Mutating a nanobody against ferrous iron transport protein A

Target, bacterial ferrous iron transport protein A: MSGFVRHRPHRDEEGETNLAALAPGVAARVLHLYGGRELVTRLAALGFTPGTEVRVEQNFGRGPLIVNLRGTRLALGRRESGRVHVLPLE

Starting nanobody, numbered sequentially rather than by an antibody scheme: QVQLQESGGGLVQPGGSLRLSCIASGRTFSILAVGWFRQVPGKERTFVSGILMDDGRTYYVNSVKGRFTISRDRAKNTVYLQMNSLKPEDTAVYYCAATLYGDYARYWGQGTQVTVSS

In silico complex, binder last:
Amino acid sequence: MSGFVRHRPHRDEEGETNLAALAPGVAARVLHLYGGRELVTRLAALGFTPGTEVRVEQNFGRGPLIVNLRGTRLALGRRESGRVHVLPLE
Amino acid sequence: QVQLQESGGGLVQPGGSLRLSCIASGRTFSILAVGWFRQVPGKERTFVSGILMDDGRTYYVNSVKGRFTISRDRAKNTVYLQMNSLKPEDTAVYYCAATLYGDYARYWGQGTQVTVSS
């Protein structure tokens, strides 16, 4: 089936996870950044600040994600996406 | 910037109930989220339940859904985990954790032991 499915994950069925695990269309709240000082600094500089809302626009399961961070679209590598921990807002 | 203290753990028979408390002090108005995690010896801490402090939205892993309820009392700076229908597999050290707006640190309590055994 290639049609649009309007069901979203229930909020109570998903806990803290990372951006790379989210389906396209899912908004989430940034909680925490994992990694060494250099990686955390780079992610913080991109705007991944605890409390910020982010939406996954593209995630094919391989390659980079496309995310929308407060209206700005950016490509984020899969390894970096796995370091941005979030709570889904769906 | 925030200190957390868990309480309410103990030994309980299968099917029993416990209520855990996580009392926060310090910059409590800046708390974005509080979560409960649990850890068994030799394994990493795993997420159990969480709450967003602004709108009260709650989160549960599937294994505890319907049995555990997370709640908050803003006046007491306390987050609770009501654990009903406890099973031996719920045996672990339970930790509360807080994330603050704009703060990249994660703040942890010291943990409280929950043991479900006959």
């Amino acid at each position: 089936m290639s049609g649009f499915v309007r069901h979203r994950p229930h909020r109570d069925e998903e806990g803290e996870t990372n951006l790379a695990a989210l389906a396209p269309g899912v908004a989430a709240r940034v909680l925490h950044l994992y990694g060494g000082r250099e990686l955390v600094t780079r992610l913080a500089a991109l705007g991944f600040t605890p409390g910020t809302e982010v939406r996954v626009e593209q995630n094919f399961g391989r390659g980079p994600l496309i995310v929308n961070l407060r209206g700005t679209r950016l490509a984020l590598g899969r390894r970096e996406s796995g370091r941005v921990h979030v709570l889904p807002l769906e | 910037q925030v200190q957390l203290q868990e309480s309410g753990g103990g030994l309980v028979q299968p099917g029993g109930s416990l209520r855990l408390s996580c009392i926060a002090s310090g910059r409590t108005f800046s708390i974005l989220a509080v979560g409960w995690f649990r850890q068994v010896p030799g394994k990493e801490r795993t997420f159990v339940s969480g709450i967003l402090m602004d709108d009260g939205r709650t989160y549960y892993v599937n294994s505890v859904k319907g049995r555990f309820t997370i709640s908050r009392d803003r006046a007491k700076n306390t987050v609770y985990l009501q654990m009903n229908s406890l099973k031996p597999e719920d045996t672990a050290v339970y930790y509360c954790a807080a994330t603050l707006y704009g703060d990249y640190a994660r703040y942890w309590g010291q943990g409280t032991q929950v043991t479900v055994s006959s």

All structures and binding effects described here were predicted by computation, and none was measured in an experiment.

1. Judged against the starting design, which served as the first reference, the R57I/G102I variant's predicted hold on the target was far looser. In the binder's CDR2, R57 had rested against target L89 and hydrogen-bonded to its backbone, while G102 in CDR3 had made a backbone-to-backbone hydrogen bond with target P50. The variant could not be placed reliably, so its contacts were unknown. Isoleucine has no side-chain donor to replace arginine's and allows less backbone freedom than glycine, so either mutation could have hurt.

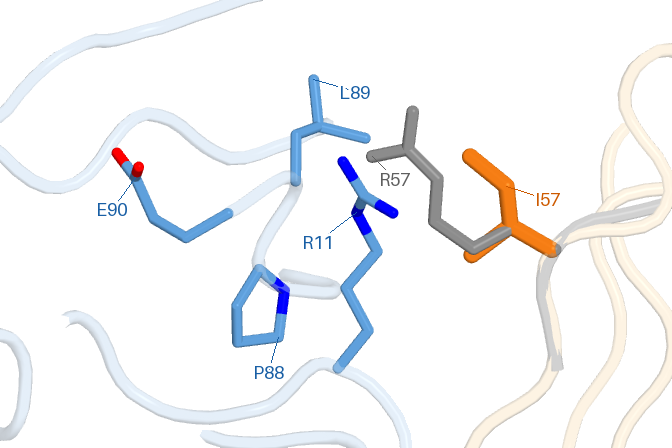
R57I laid onto the earlier design's pose near target R11, P88, L89 and E90, with the old side chain in gray, the new one in orange and target residues in blue. In every panel, a dashed line is a polar contact in that particular model; the text follows the consensus of the predictions, so the two can differ.

2. Next came R57G with D103E, a pair predicted to worsen binding greatly. Glycine removed the side chain that had reached target L89, whereas the CDR3 mutation only lengthened an acid that had grazed target P50. No dependable binding geometry emerged. Losing the arginine seemed the likelier cause, although the pair did not isolate it.

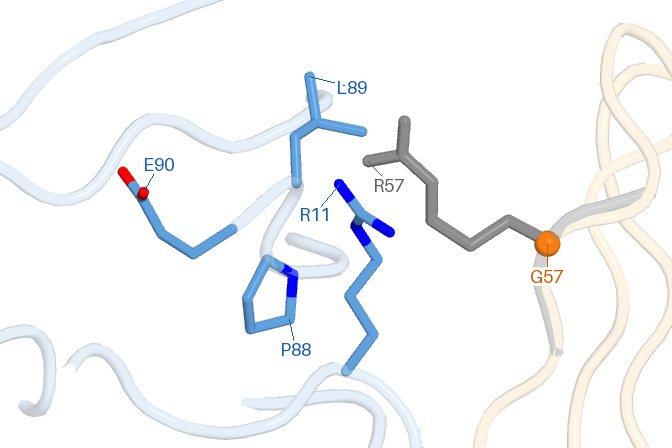
R57G overlaid on the earlier pose, with target R11, P88, L89 and E90.

3. The L32T and A105N mutations severely compromised computed affinity. Binder L32, in CDR1, had lain against a nonpolar patch formed by target L31, P50 and G51, and binder A105, in CDR3, had only brushed target H32. Threonine's hydroxyl may have suited that patch poorly, but the variant's position was too uncertain to check this or to rule out the asparagine.

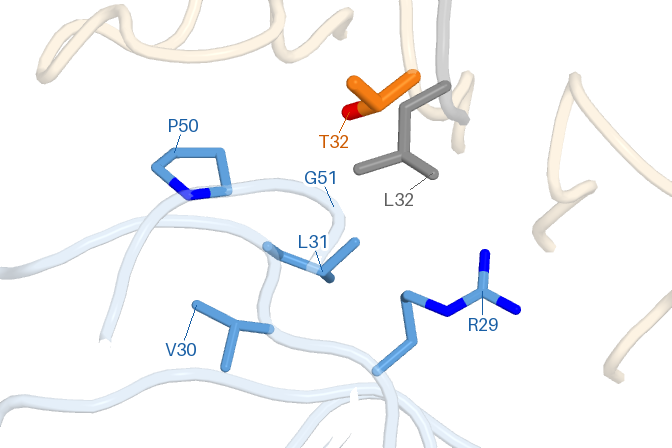
L32T beside target R29, V30, L31, P50 and G51.

4. D54L with Y59F was flagged in the prediction as probably much looser than the reference. Both mutations removed polar groups from CDR2. Binder D54 had formed a salt bridge with target R29, and binder Y59 had spread across target E14, G15, L87 and P88 while hydrogen-bonding to the P88 backbone. The model gave no trustworthy complex. Leucine cannot pair with a charge and phenylalanine lacks tyrosine's hydroxyl, so either loss was a plausible cause.

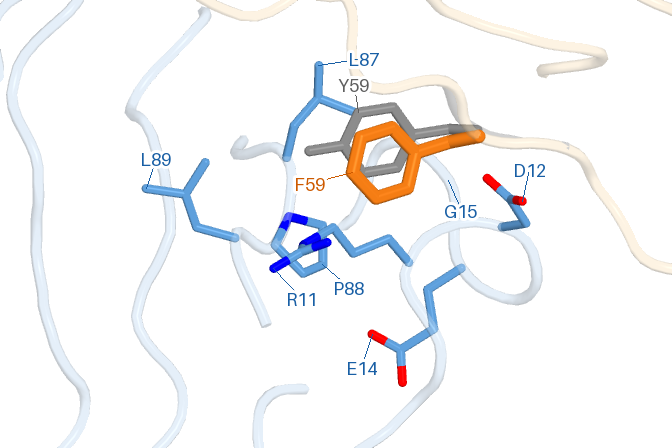
Y59F laid onto the earlier pose, among target residues including E14, G15, L87 and P88.

5. Compared with the reference, the L32M/R106Y variant had a far weaker modelled grip. Binder R106, in CDR3, had made a salt bridge with target E16 and leaned on target H32. Tyrosine could in principle lie against a histidine but offers no positive charge to a glutamate, and methionine put a more flexible chain where the binder had met target L31, P50 and G51. With no settled pose, these explanations remained conjecture.

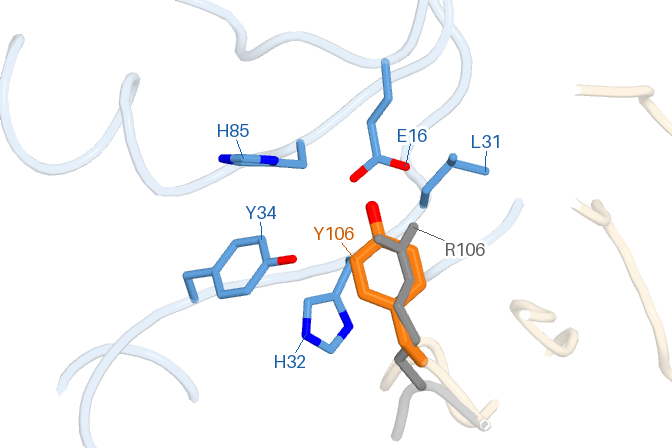
R106Y superimposed on the earlier pose, near target E16, H32 and Y34.

6. The next step considered D54L with T58M, which was expected to make binding much worse. Binder T58, in CDR2, had made no lasting contact with the target, so suspicion fell on removing the acid that paired with target R29. The variant again lacked a reliable placement. Both D54L variants had now fared badly, though each carried a second mutation, and the starting design remained the reference.

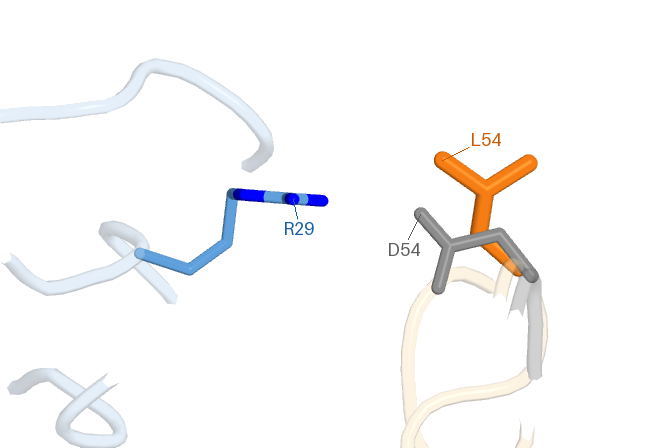
D54L laid onto the earlier pose, opposite target R29.

7. The L32V and A105S mutations boosted predicted affinity. Where binder L32 had touched target L31, P50 and G51, the shorter valine sat against target R29 and G51. Serine at binder position 105 gave up alanine's faint contact with target H32. Elsewhere, binder L52 gained contact with target R29, and binder T99 gained a hydrogen bond to the backbone of target L31. A smaller nonpolar residue at 32 may have let the neighbouring loops settle closer, though the serine's share could not be separated. Both mutations were carried into the new reference.

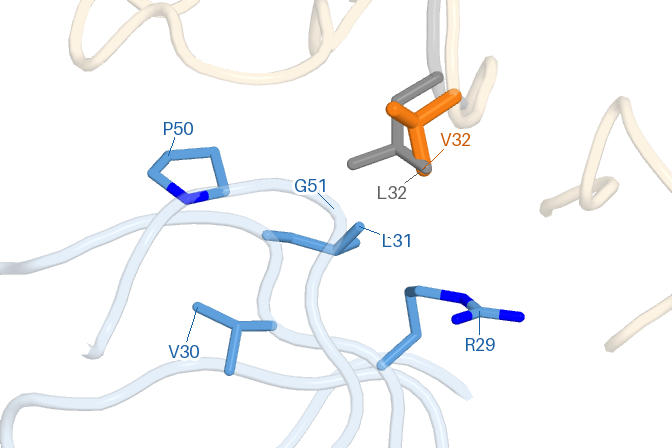
L32V with target R29, V30, L31, P50 and G51.

8. V32L with Y104F was flagged as likely to bind far more loosely than the new reference in the model. The restored leucine touched target R29, L31, P50 and G51, but the contacts just gained by binder L52 and T99 disappeared. In CDR3, F104 kept tyrosine's packing against target L33, A44, T49 and P50 and showed a backbone hydrogen bond to target H32, yet lost the hydrogen bond to target T49. Both the missing hydroxyl and the added bulk at 32 could have contributed, and neither mutation was kept.

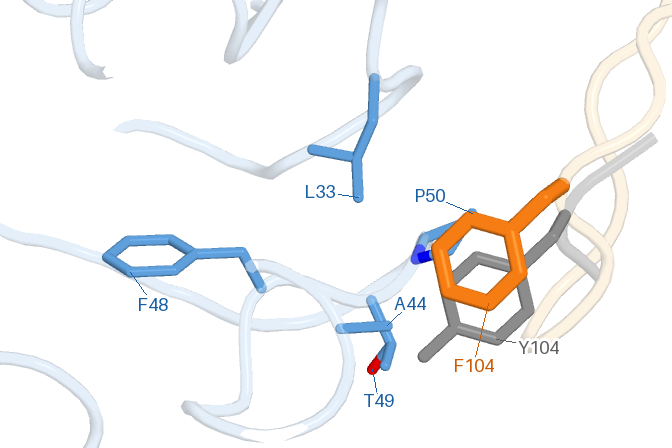
Y104F against target L33, A44, F48, T49 and P50.

9. Set against the reference, the D54G/Y104L variant's computed hold was much looser. Glycine removed the binder's charged partner for target R29. Leucine took away the ring that had lain against target L33, A44, T49 and P50, along with the hydroxyl suited to bonding with T49. No convincing bound arrangement was found, and the two losses could not be weighed separately.

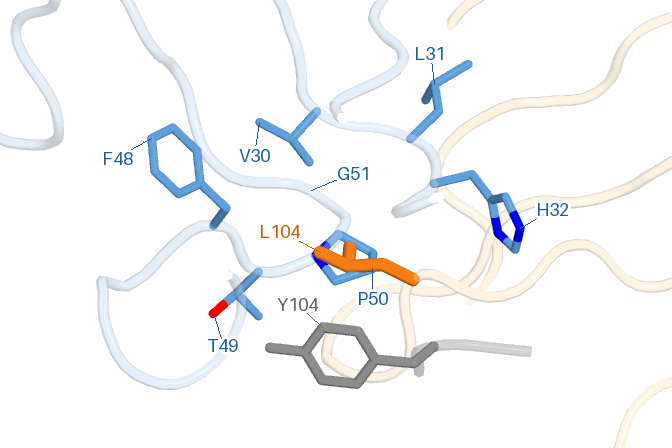
Y104L overlaid on the earlier pose, near target L31, H32, F48, T49 and P50.

10. D55T with S105E came next, and the pair was predicted to improve binding. Neither aspartate nor threonine at binder position 55, in CDR2, held a steady contact, and the new glutamate at 105 only skimmed target H32. In effect, a negative charge moved from CDR2 to CDR3, but these contacts did not explain the gain. Both mutations joined the reference.

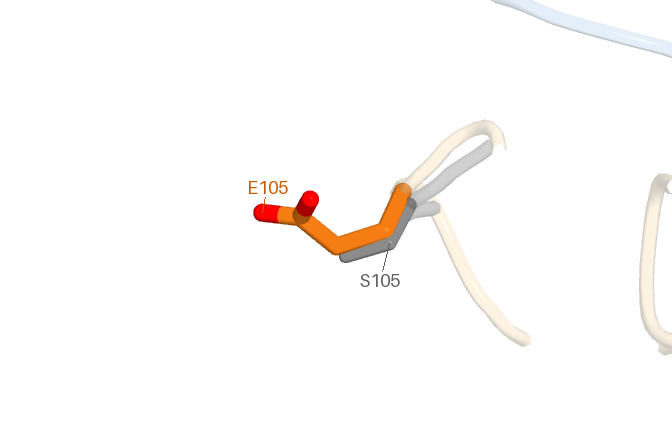
S105E on the binder, with no target residue near enough to be drawn.

11. The V32L and Y104F mutations, repeated on this updated reference, sharply reduced expected affinity. As in step 8, leucine spread over target R29, L31, P50 and G51, while binder L52 parted from target R29 and binder T99 lost its bond to the target L31 backbone. Phenylalanine preserved the ring contacts but not the hydrogen bond to target T49. The penalty thus held in a second background, still without showing which mutation mattered more.

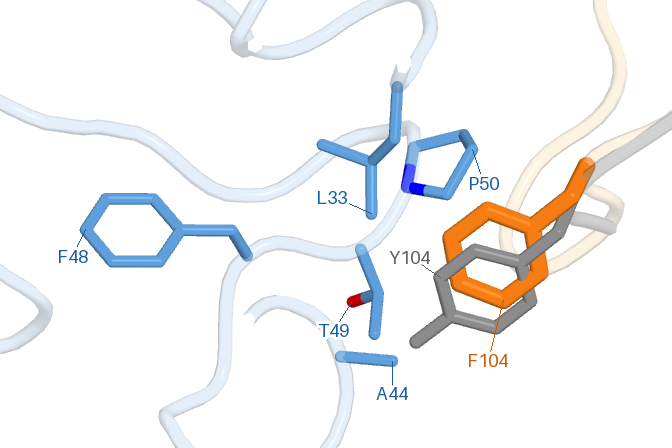
Y104F beside target L33, A44, F48, T49 and P50.

12. For R57H with G102W, the prediction flagged probably far weaker binding than the reference. Binder R57 had held target L89 and, in this reference, also formed a salt bridge with target E14. The shorter, mostly neutral histidine instead touched target R11 and E90, hydrogen-bonding to the latter. Binder W102 kept the backbone bond with target P50 and added contact with target T49, and binder A33 gained packing against target L31. However, the hydrogen bonds from binder Y104 to target T49 and from binder T99 to target L31 were lost. The bulky indole may have disturbed how CDR3 sat, and the new contacts apparently did not compensate.

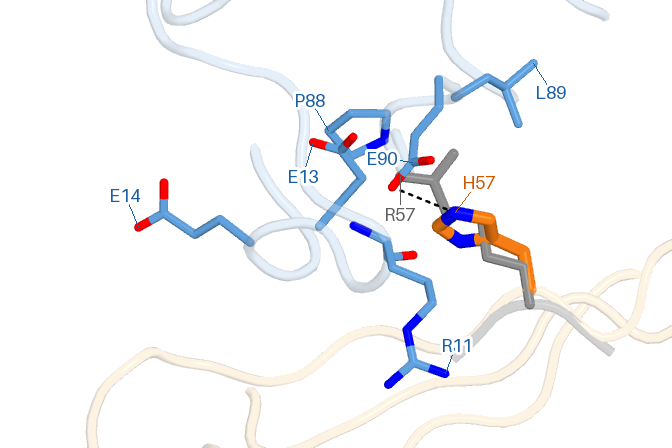
R57H among target R11, E13, E14, P88, L89 and E90.

13. Relative to the reference, the Y59P/D103F variant's modelled hold was far looser. Proline at binder position 59 retained only the contact with target L87, giving up target E14, G15 and P88 and the hydrogen bond to the P88 backbone. Binder F103 grazed target P50 much as the aspartate had. A new salt bridge between binder K65 and target E14 did not rescue the design. Loss of the broad tyrosine contact was the most visible explanation, although proline might also have strained the backbone.

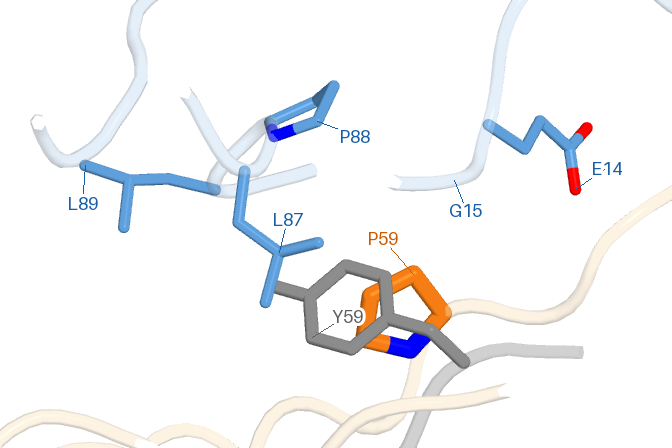
Y59P with target E14, G15, L87, P88 and L89.

14. The following step considered R57H with Y104P, which greatly worsened computed binding. This time the histidine scarcely reached target L89, and the arginine's hydrogen bond and salt bridge were gone. Binder P104 kept a backbone hydrogen bond to target H32 but none of the tyrosine's contacts with target L33, A44, T49 or P50. Binder T99 picked up target P50, while binder V32 lost target R29. Stripping major contacts from both CDR2 and CDR3 probably accounted for the drop.

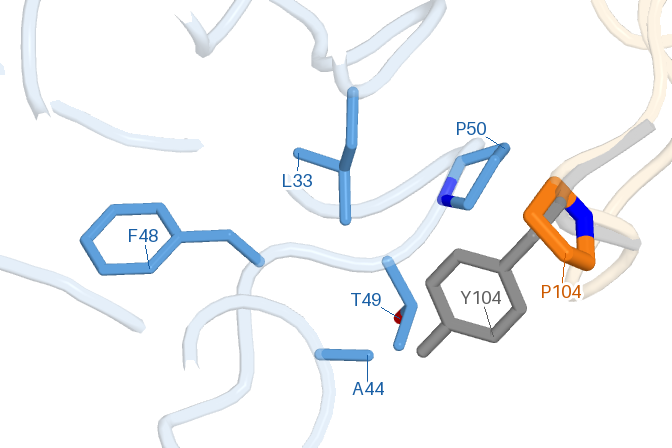
Y104P facing target L33, A44, F48, T49 and P50.

15. The V32L and E105G mutations heavily compromised predicted affinity. Leucine exchanged valine's contact with target R29 for target L31 and P50, and once more binder L52 left target R29 and binder T99 lost its hydrogen bond. Glycine dropped the slight contact with target H32, and binder Y104 gained one with target V40. Since the tyrosine was intact here, the result strengthened the case against leucine at 32, although glycine could also have loosened CDR3. The reference from step 10 stayed.

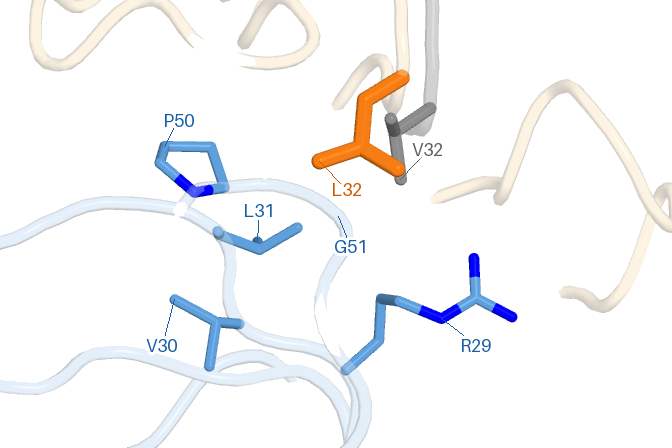
V32L next to target R29, V30, L31, P50 and G51.

16. A33S with T99D was flagged in the prediction as probably tighter than the reference. In CDR1, binder A33 had only brushed target L31 and L87, whereas serine packed against L31. In CDR3, binder D99 stayed against target L31 but lost threonine's hydrogen bond to its backbone and put a negative charge near target E16, both ordinarily unfavorable. Meanwhile binder R106 gained a hydrogen bond to target Y34. That bond and the closer fit at 33 may have outweighed the costs, but the contacts explained the result only in part. Both mutations were carried forward.

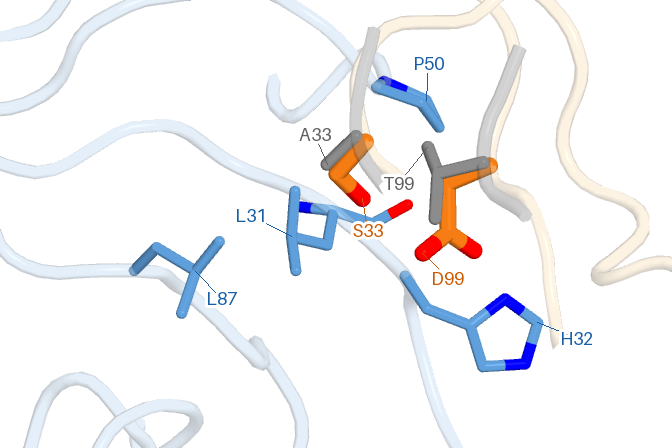
T99D and A33S with target L31, H32, P50 and L87.

17. Judged against this reference, the V32I/E105Q variant's predicted hold was neither appreciably firmer nor looser. Isoleucine kept valine's contacts with target R29 and G51 and added target L31 and P50, while binder L52 lost target R29. Glutamine skimmed target H32 just as glutamate had. Gains and losses may have cancelled. Isoleucine touched the same residues as leucine had in steps 8 and 11, so those contacts alone did not explain the different outcomes; side-chain shape, the partner mutations or the changed background could all have mattered. The reference was retained.

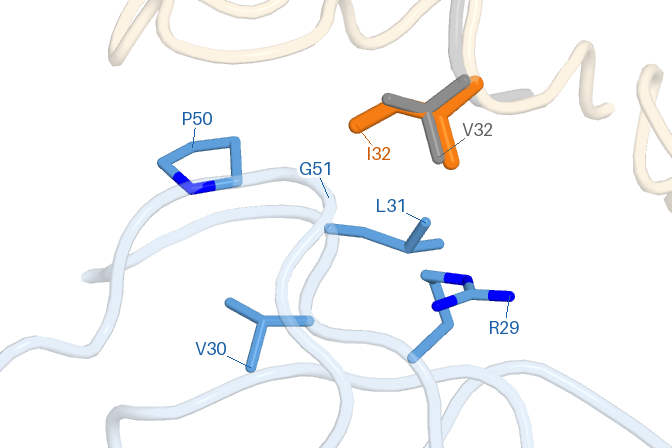
V32I beside target R29, V30, L31, P50 and G51.

The best design was the one from step 16, carrying L32V, A33S, D55T, T99D and A105E relative to the start. It was predicted to bind far better than the starting nanobody, and its interface was modelled with confidence.

Final sequence: QVQLQESGGGLVQPGGSLRLSCIASGRTFSIVSVGWFRQVPGKERTFVSGILMDTGRTYYVNSVKGRFTISRDRAKNTVYLQMNSLKPEDTAVYYCAADLYGDYERYWGQGTQVTVSS

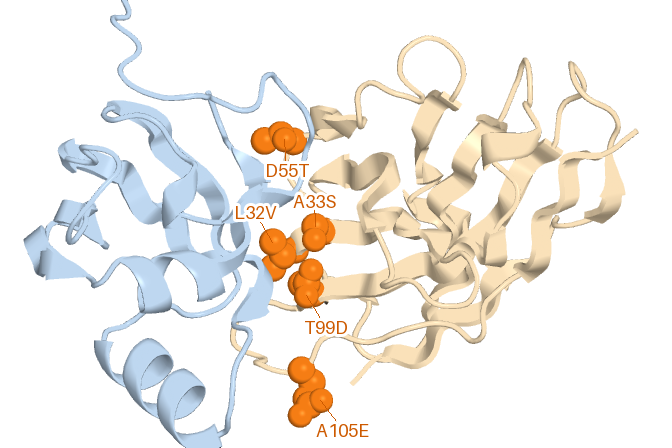
The whole final complex, with the target in pale blue, the binder in pale orange and the side chains that differ from the start as orange spheres.

The predictions favored a binder that kept its main CDR2 and CDR3 contacts, although mutations always came in pairs and every single-position preference was therefore an inference. In CDR2, this meant an acid at 54 for target R29, arginine at 57 for target L89, and tyrosine at 59 to cover target G15, L87 and P88 and bond to the P88 backbone. In CDR3, it meant glycine at 102 against the target P50 backbone, tyrosine at 104 with its ring on target L33, A44 and P50 and its hydroxyl available to target T49, and arginine at 106 for target E16, H32 and Y34. Binder F47, L52 and Y101 also supplied packing but were never varied.

The predicted gains came from modest changes around those contacts. The models favored valine at binder position 32, near target R29 and G51, with isoleucine tolerated, and serine at 33 together with aspartate at 99 against target L31. Threonine at 55 and glutamate or glutamine at 105 were compatible with the best predictions while making little or no contact. The changes to avoid, on this evidence, were a return to leucine at 32, bulk at 102, loss of the ring or hydroxyl at 59 or 104, and removal of the charged side chains at 54, 57 or 106.